The target was a type II toxin-antitoxin system RelE/ParE family toxin from Flavobacteriaceae.

Target sequence: MGFKVLMLREAVVELHVAECYFASKNLSREFLNDFARQLQFLKTTPYSFQVRYRGIRTLNFEQFNYSIHYKVDEEEVVIYRILNQRQNF

Starting minibinder: DDEVLKRVLILAIASASDSGSNEGRIVRRVPVEDEDGNEFDVALLVDDDGDEYLAVFFLLPRDEDIVELVFELVDEDDADEFRALLQ

This is the structural model for those sequences.
């Protein structure tokens, strides 16, 4: 059994902005592949990653300085943000 | 439509096959419509042992601000129906 994986439109925009940046460096495929690997973890084991506060969890990319910010509610994972780690607020 | 997200779903499906090779494993991919007019993609993949498997992937709007990412392997019980779509 897996979790449903949802994305806020804001997070989709953030992914596109990052992909565009990495495409200019010929790294788009590697960046998106990293994200795809993280999606599999979110689908299968979303509770395994660090809680920041108020139920929000973060999952870091393996090879890029980005993090997925998400919540888990019942059988759904909702991705709220995809942020460069230097932009932590 | 969102080609970046669809590319991500393809990569996610390929990584679920317990394989080191992602994009090189899709043998065939076709867009289809269901009875209600919803579009989705059916893909035929091959693992390292040469065994074929089927997957579906699509983006499902849940509301104005939320999209669901659907990427699932097709159960063997349903495979014949989906395999016919790849003809």
């Amino acid at each position: 059994m897996g979790f449903k994986v949802l994305m806020l439109r804001e997070a989709v925009v953030e992914l596109h902005v990052a992909e565009c940046y990495f495409a200019s460096k010929n790294l788009s495929r590697e960046f998106l592949n990293d994200f795809a690997r993280q999606l599999q973890f979110l689908k299968t084991t979303p509770y395994s990653f660090q809680v920041r506060y108020r139920g929000i969890r973060t999952l870091n990319f393996e090879q890029f300085n980005y993090s997925i910010h998400y919540k888990v509610d019942e059988e759904e994972v909702v991705i709220y943000r995809i942020l460069n780690q230097r932009q932590n607020f | 439509d969102d080609e970046v997200l669809k590319r991500v779903l393809i990569l996610a499906i390929a990584s679920a096959s317990d394989s080191g090779s992602n994009e090189g494993r899709i043998v065939r991919r076709v867009p289809v419509e269901d009875e209600d007019g919803n579009e989705f993609d059916v893909a035929l993949l091959v693992d390292d042992d040469g065994d074929e498997y089927l997957a579906v992937f699509f983006l499902l709007p849940r509301d104005e601000d939320i999209v669901e990412l659907v990427f699932e392997l097709v159960d063997e019980d349903d495979a014949d129906e989906f395999r016919a779509l790849l003809q």

All structures and effects described here came from prediction, not measurement, and real binding may differ.

The first variant of the binder was Leu11Phe/Ser15Asn. In the binder's first helix, Leu11 lay against target Leu32 and Asn33, while Ser15 only grazed target Gln40. The pair was predicted to be neutral. The larger Phe11 also reached target Arg29, and Asn15 hydrogen-bonded to target Asn33, but these additions brought no clear gain. The starting design remained the template, the best design so far and the basis for further substitutions.

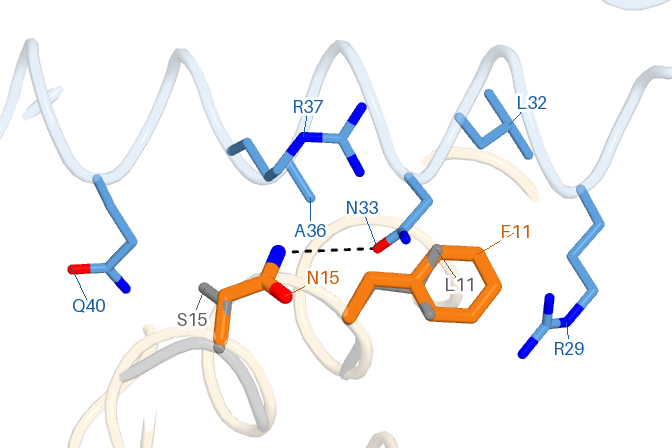
Leu11Phe/Ser15Asn near target Arg29, Leu32, Asn33 and Gln40, with old side chains in gray, new ones in orange and target residues in blue. Here and below, any dashes link polar atoms that lie close in one sampled model; a bond that most other predictions lack is treated as absent in the text.

Leu11Phe/Val67Ile combined the same helix substitution with one in the binder's fourth strand, where Val67 made a backbone hydrogen bond with target Met7. Predicted binding was essentially unchanged, and the template was kept. Phe11 again reached target Arg29, and Ile67 preserved the strand pairing, as expected when one beta-branched residue replaces another.

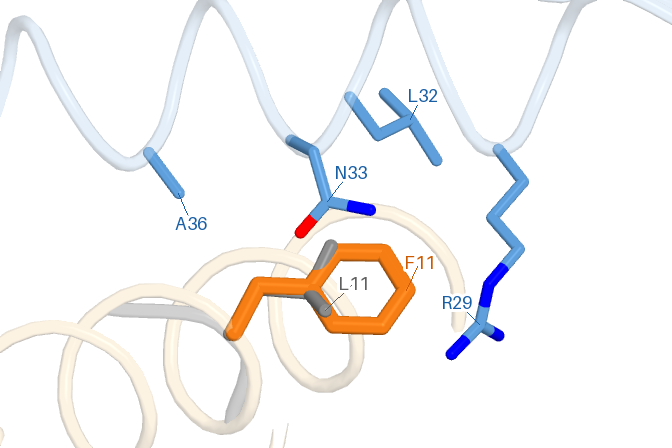
Leu11Phe beside target Arg29, Leu32, Asn33 and Ala36.

Leu5Lys/Glu23Lys replaced a helix residue that rested on target Val12 and a loop residue that formed a salt bridge with target Arg29. This was predicted to be very damaging, and no reliable binding arrangement emerged. Burying a charge at a hydrophobic contact could have been responsible, as could turning attraction to the arginine into repulsion.

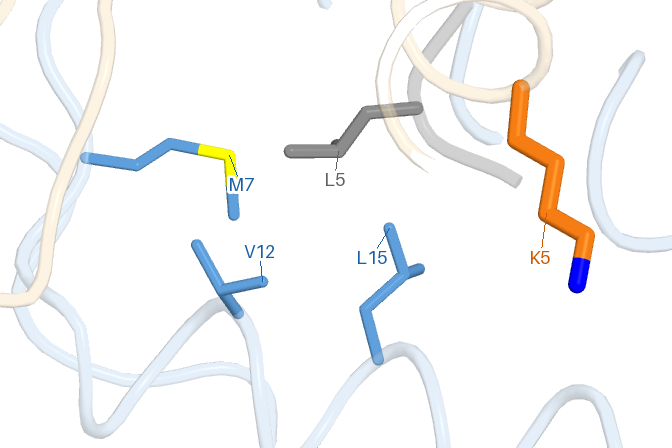
Leu5Lys overlaid on the template's pose, with target Met7, Val12 and Leu15.

In Arg7Trp/Phe71Leu, the original helix arginine sat near the like charge of target Arg29. Phe71, in the fourth strand, leaned on target Lys43 and hydrogen-bonded to it through the backbone. Predicted binding was sharply reduced, with the binder's placement left uncertain. Tryptophan may have been too bulky, or leucine a poor substitute for the flat ring.

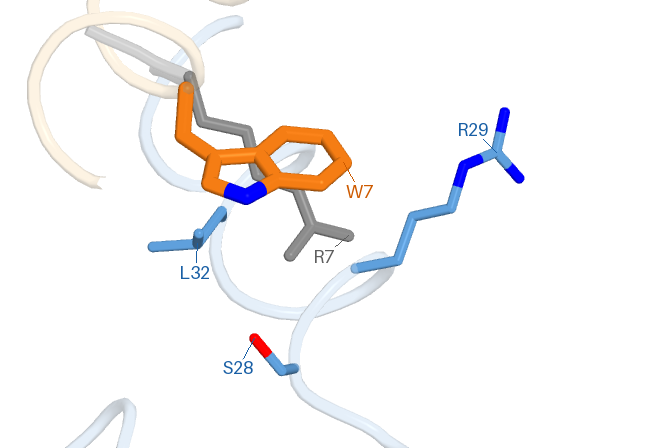
Arg7Trp overlaid on the template's pose, with target Ser28, Arg29 and Leu32.

Arg7Gln/Leu11Phe changed the same arginine near target Arg29, along with the leucine touching target Leu32 and Asn33. The combination was predicted to stabilize the complex and became the template. Gln7 settled against target Leu32 and Phe11 covered target Arg29, Leu32 and Asn33, although binder Glu23 lost its salt bridge. Since the earlier pairs containing Phe11 had been neutral, relief of charge repulsion plausibly mattered, perhaps in concert with the ring.

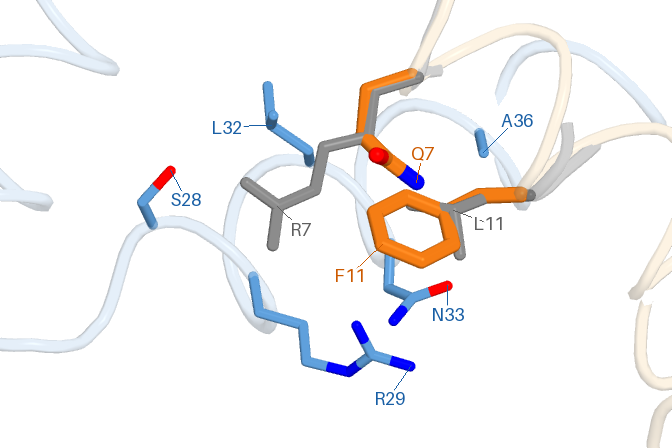
Arg7Gln/Leu11Phe beside target Ser28, Arg29, Leu32 and Asn33.

Asp1Gln/Ala12Asp altered the binder's N-terminal residue, which had no lasting target contact, and a helix alanine whose backbone hydrogen-bonded to target Gln40. A strongly deleterious effect was predicted. Gln1 merely brushed target His16. Asp12 formed a salt bridge with target Lys43, but binder Glu72 lost its own bridge to that lysine and binder Phe71 left target Leu39. The new charge may have displaced useful interactions instead of adding to them.

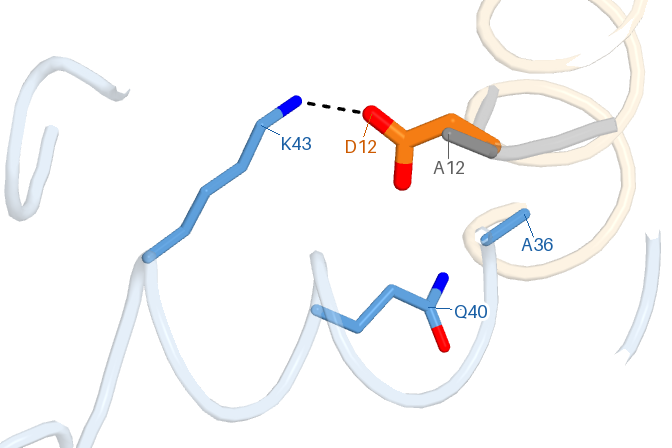
Ala12Asp with target Ala36, Gln40 and Lys43.

Leu5Gln/Asp65Trp changed the leucine on target Val12 and a loop aspartate whose backbone paired with that of target Arg9. The variant was predicted to destabilize the complex severely, and it could not be placed with confidence. Like lysine earlier, glutamine made position 5 polar, which may have weakened a hydrophobic contact, though tryptophan could also have distorted the loop.

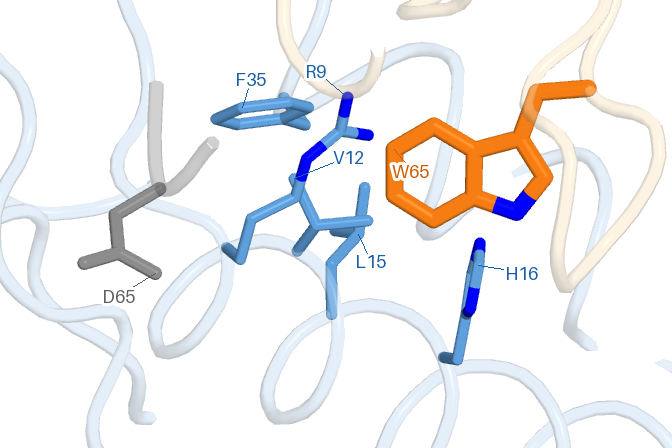
Asp65Trp overlaid on the template's pose, with target Arg9, Val12 and His16.

Next came Asp1Lys/Phe71Asn. Binder Asp1 had no steady partner, whereas Phe71 in the template lay against target Leu39 and Lys43. These substitutions were predicted to be very harmful and yielded no dependable complex. Loss of the ring was the likelier cause, since a small amide cannot cover a leucine and a lysine's hydrocarbon stem as well.

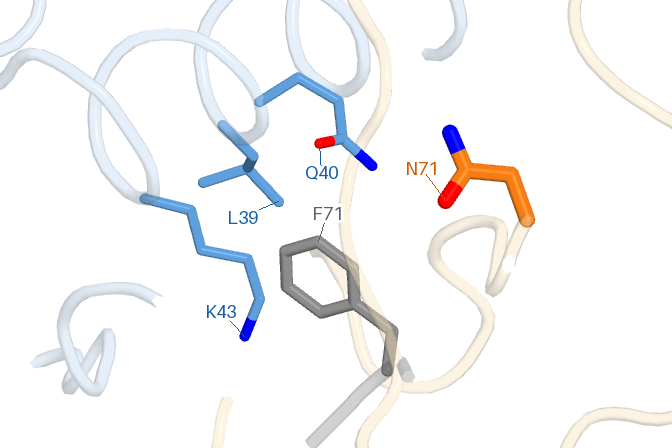
Phe71Asn overlaid on the template's pose, with target Leu39, Gln40 and Lys43.

Val4Gln/Val67Gly removed a helix valine nestled among target His16, Glu19 and Leu32, and a strand valine that paired with target Met7 and touched target Arg9. Predicted binding fell steeply, and no trustworthy pose was found. Glutamine may have fitted poorly in the first site, while flexible glycine probably loosened the strand. Backbone hydrogen bonds still rely on side chains that favor the appropriate conformation.

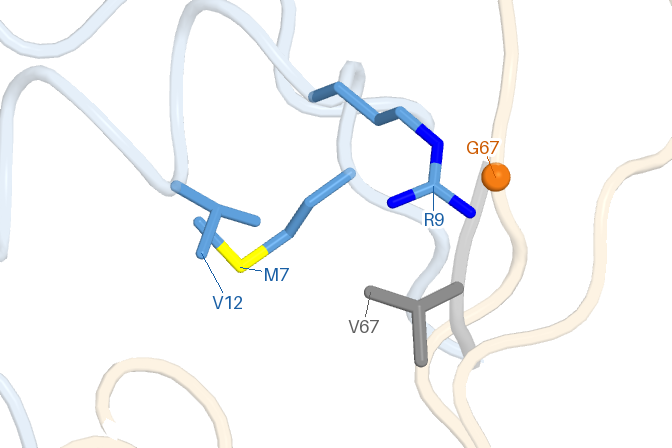
Val67Gly with target Met7, Arg9 and Val12.

Gln7Glu/Glu64Arg replaced the glutamine on target Leu32 and a loop glutamate that skimmed target Arg9. The pair was predicted to be deleterious. Glu7 held no steady contact, even with target Arg29 in the vicinity, and Arg64 still only skimmed target Arg9. A carboxylate may have been less suited than an amide to lying on leucine, and the new arginine brought like charges together.

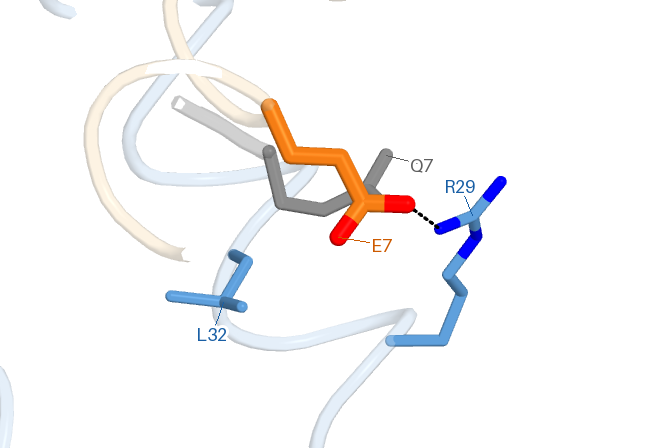
Gln7Glu with target Arg29 and Leu32.

Ser15Asn/Val67Ile revisited the serine that grazed target Gln40 and the valine contacting target Met7 and Arg9. Predicted binding was improved, and this variant became the template. Asn15 hydrogen-bonded to target Asn33, Ile67 kept the pairing with target Met7, and binder Glu64 gained a backbone hydrogen bond to target Arg9. Each substitution had appeared in a neutral pair, so the benefit may have required both together, or the presence of binder Gln7.

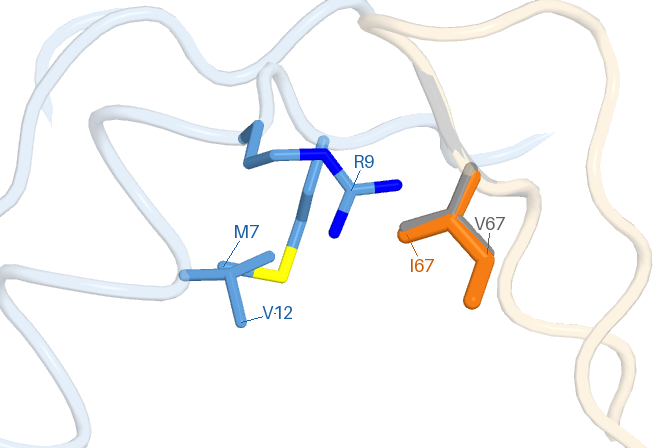
Val67Ile beside target Met7, Arg9 and Val12.

In Ala16Gln/Asp65Asn, the helix alanine had scarcely reached target Gln40, and the loop aspartate shared a backbone hydrogen bond with target Arg9. The change was predicted to be harmful. Yet Gln16 both lay against and hydrogen-bonded to target Gln40, and Asn65 retained the backbone bond. The contacts did not explain the result, although removing a negative charge near the arginine may have contributed.

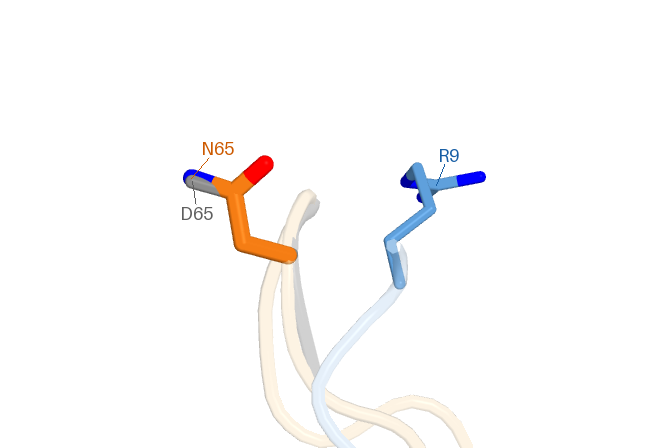
Asp65Asn beside target Arg9.

Gln7Arg/Ala16Gln restored the original residue where glutamine touched target Leu32, and again lengthened the alanine near target Gln40. This was predicted to destabilize the complex. Arg7 still touched target Leu32 and Gln16 rested on target Gln40, but binder Asn15 lost its hydrogen bond to target Asn33. The returning positive charge could have been at fault, as could Gln16, which this variant shared with the previous one.

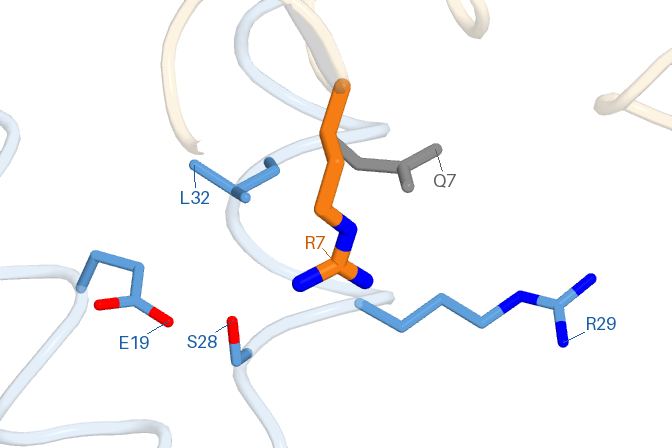
Gln7Arg with target Glu19, Arg29 and Leu32.

Glu64Met/Ile67Val changed two binder residues engaged in backbone hydrogen bonds, to target Arg9 and Met7 respectively. The substitutions were predicted to be damaging. Both bonds survived, but binder Gln7 slipped off target Leu32 and binder Leu69 off the target Met7 side chain. The smaller valine may have loosened nearby packing, or the loop may have missed its negative charge.

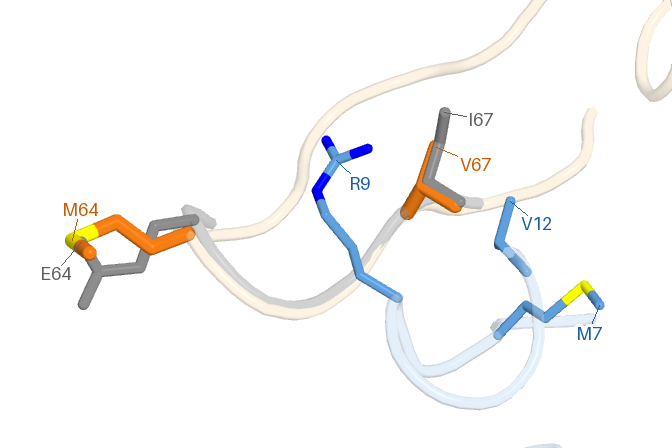
Glu64Met/Ile67Val with target Met7, Arg9 and Val12.

Val8Ile/Ala12Val enlarged two helix residues. Val8 fitted against target Leu32, Phe35 and Ala36, and the Ala12 backbone bonded to target Gln40. Predicted binding was greatly reduced. Ile8 traded target Ala36 for Leu15, while Val12 pressed on target Phe35, Ala36 and Leu39. Meanwhile, binder Asp2 left target His16 for Arg9, and binder Val4 lost target Glu19 and Leu32. The extra bulk seemed to have pushed the helix out of its seat.

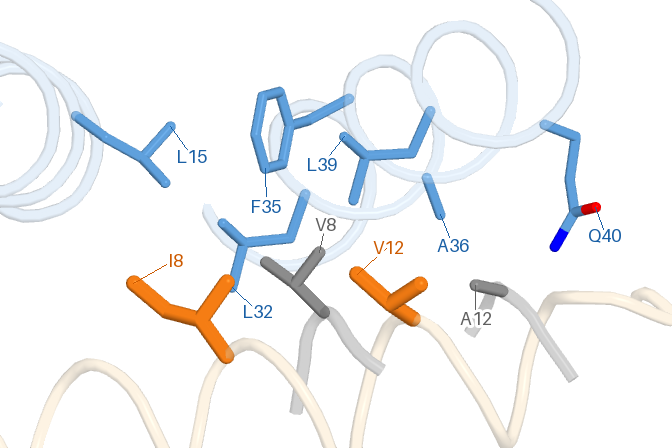
Val8Ile/Ala12Val among target Leu15, Leu32, Phe35, Ala36 and Leu39.

Phe11Arg/Glu68Ile replaced the ring spanning target Arg29, Leu32 and Asn33, and a strand glutamate lying on target Lys4 and Leu6. The pair was predicted to be highly deleterious, with no convincing bound arrangement. Arginine would have put a positive charge beside target Arg29, while isoleucine removed a negative one beside target Lys4. Either could have contributed.

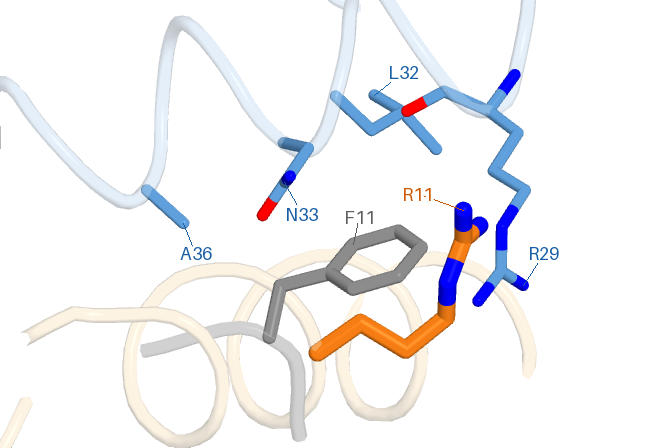
Phe11Arg overlaid on the template's pose, with target Arg29, Leu32 and Asn33.

Phe11Leu/Glu72Pro returned that ring to leucine and replaced the strand glutamate salt-bridged to target Lys43. A major destabilization was predicted, and the binder's position was unresolved. Leucine had supported a complex in the starting design, so proline was the stronger suspect: it carries no charge, lacks a backbone amide hydrogen and tends to disrupt strands.

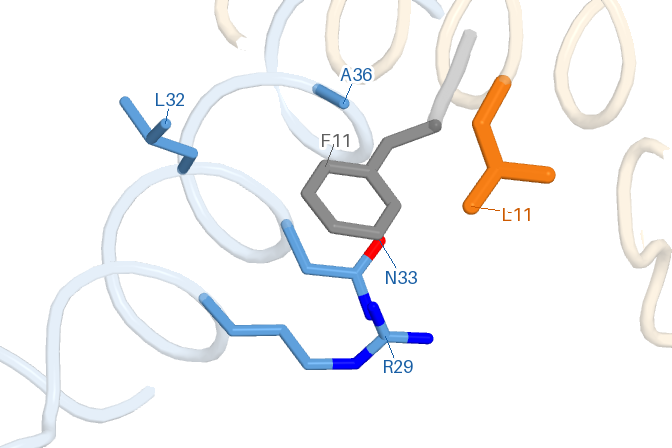
Phe11Leu overlaid on the template's pose, with target Arg29, Leu32 and Asn33.

Phe11His/Phe71Met changed both the helix ring on target Arg29, Leu32 and Asn33 and the strand ring on target Leu39 and Lys43. This was predicted to be severely damaging. The binder shifted, His11 kept only target Leu32, and Met71 found no steady partner. Binder Asp2 and Val4 also lost contacts. A smaller polar ring and a flexible chain apparently could not hold the positions that the phenylalanines had held.

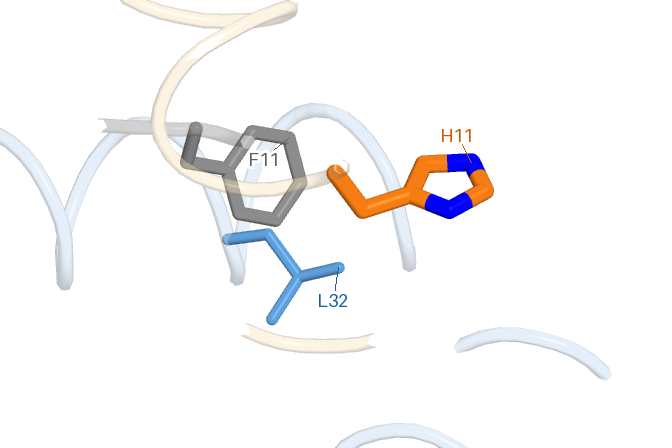
Phe11His beside target Leu32, with the template overlaid on the variant's pose.

Asn15Glu/Glu68Asp altered the asparagine bonded to target Asn33 and shortened the glutamate on target Lys4 and Leu6. Predicted binding dropped markedly. Glu15 lay against target Arg37 instead of bonding to Asn33, and Asp68 only brushed target Lys4, Val5 and Leu6. Because position 68 kept its charge, its reach or strand preference may have mattered, though the lost helix hydrogen bond was an equally possible cause.

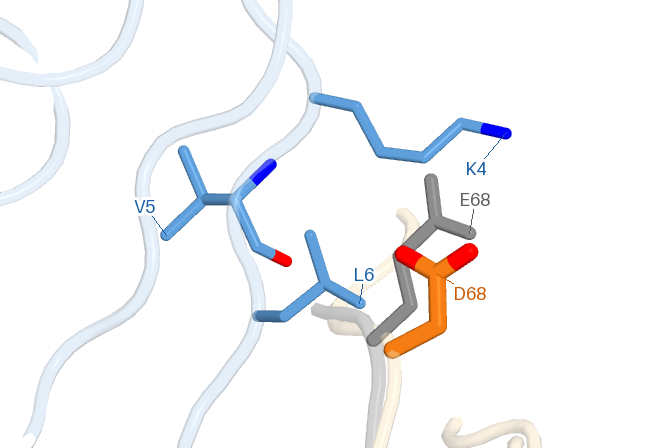
Glu68Asp with target Lys4, Val5 and Leu6.

The best design overall carried Arg7Gln/Leu11Phe/Ser15Asn/Val67Ile. Its predicted binding was improved over the starting design, and its interface was modelled with confidence.

Final sequence: DDEVLKQVLIFAIANASDSGSNEGRIVRRVPVEDEDGNEFDVALLVDDDGDEYLAVFFLLPRDEDIIELVFELVDEDDADEFRALLQ

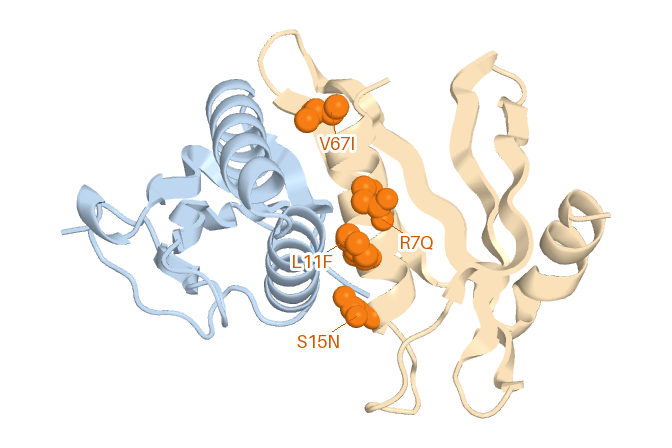
The final complex, with the target in pale blue, the binder in pale orange and the substituted side chains as orange spheres.

The predictions favored a binder that set a helix against the target's helices and paired a strand with the target's Val5 to Arg9 stretch. Since substitutions always came in pairs, the preferences at single positions remained inferences.

On the binder helix, the favored pattern was hydrophobic Val4, Leu5 and Val8 against target Val12, Leu32 and Phe35, with a small Ala12 near target Gln40. Uncharged Gln7 and aromatic Phe11 suited the patch around target Arg29 and Leu32, and Asn15 supplied an amide partner for target Asn33.

Along the binder strand, the predictions favored beta-branched Ile67 pairing with target Met7, hydrophobic Ile66 and Leu69, and an aromatic Phe71 over target Leu39 and Lys43. Acidic residues were retained near the target's positive charges: Glu64 and Asp65 by Arg9, the long Glu68 by Lys4, and Glu72 by Lys43.

The predictions argued against polar residues at binder positions 4 and 5, added bulk at 8 and 12, charge at 7 and 12, loss of either phenylalanine, and glycine or proline in the pairing strand. A new hydrogen bond or salt bridge did not by itself improve predicted binding, especially when it came at the cost of existing contacts.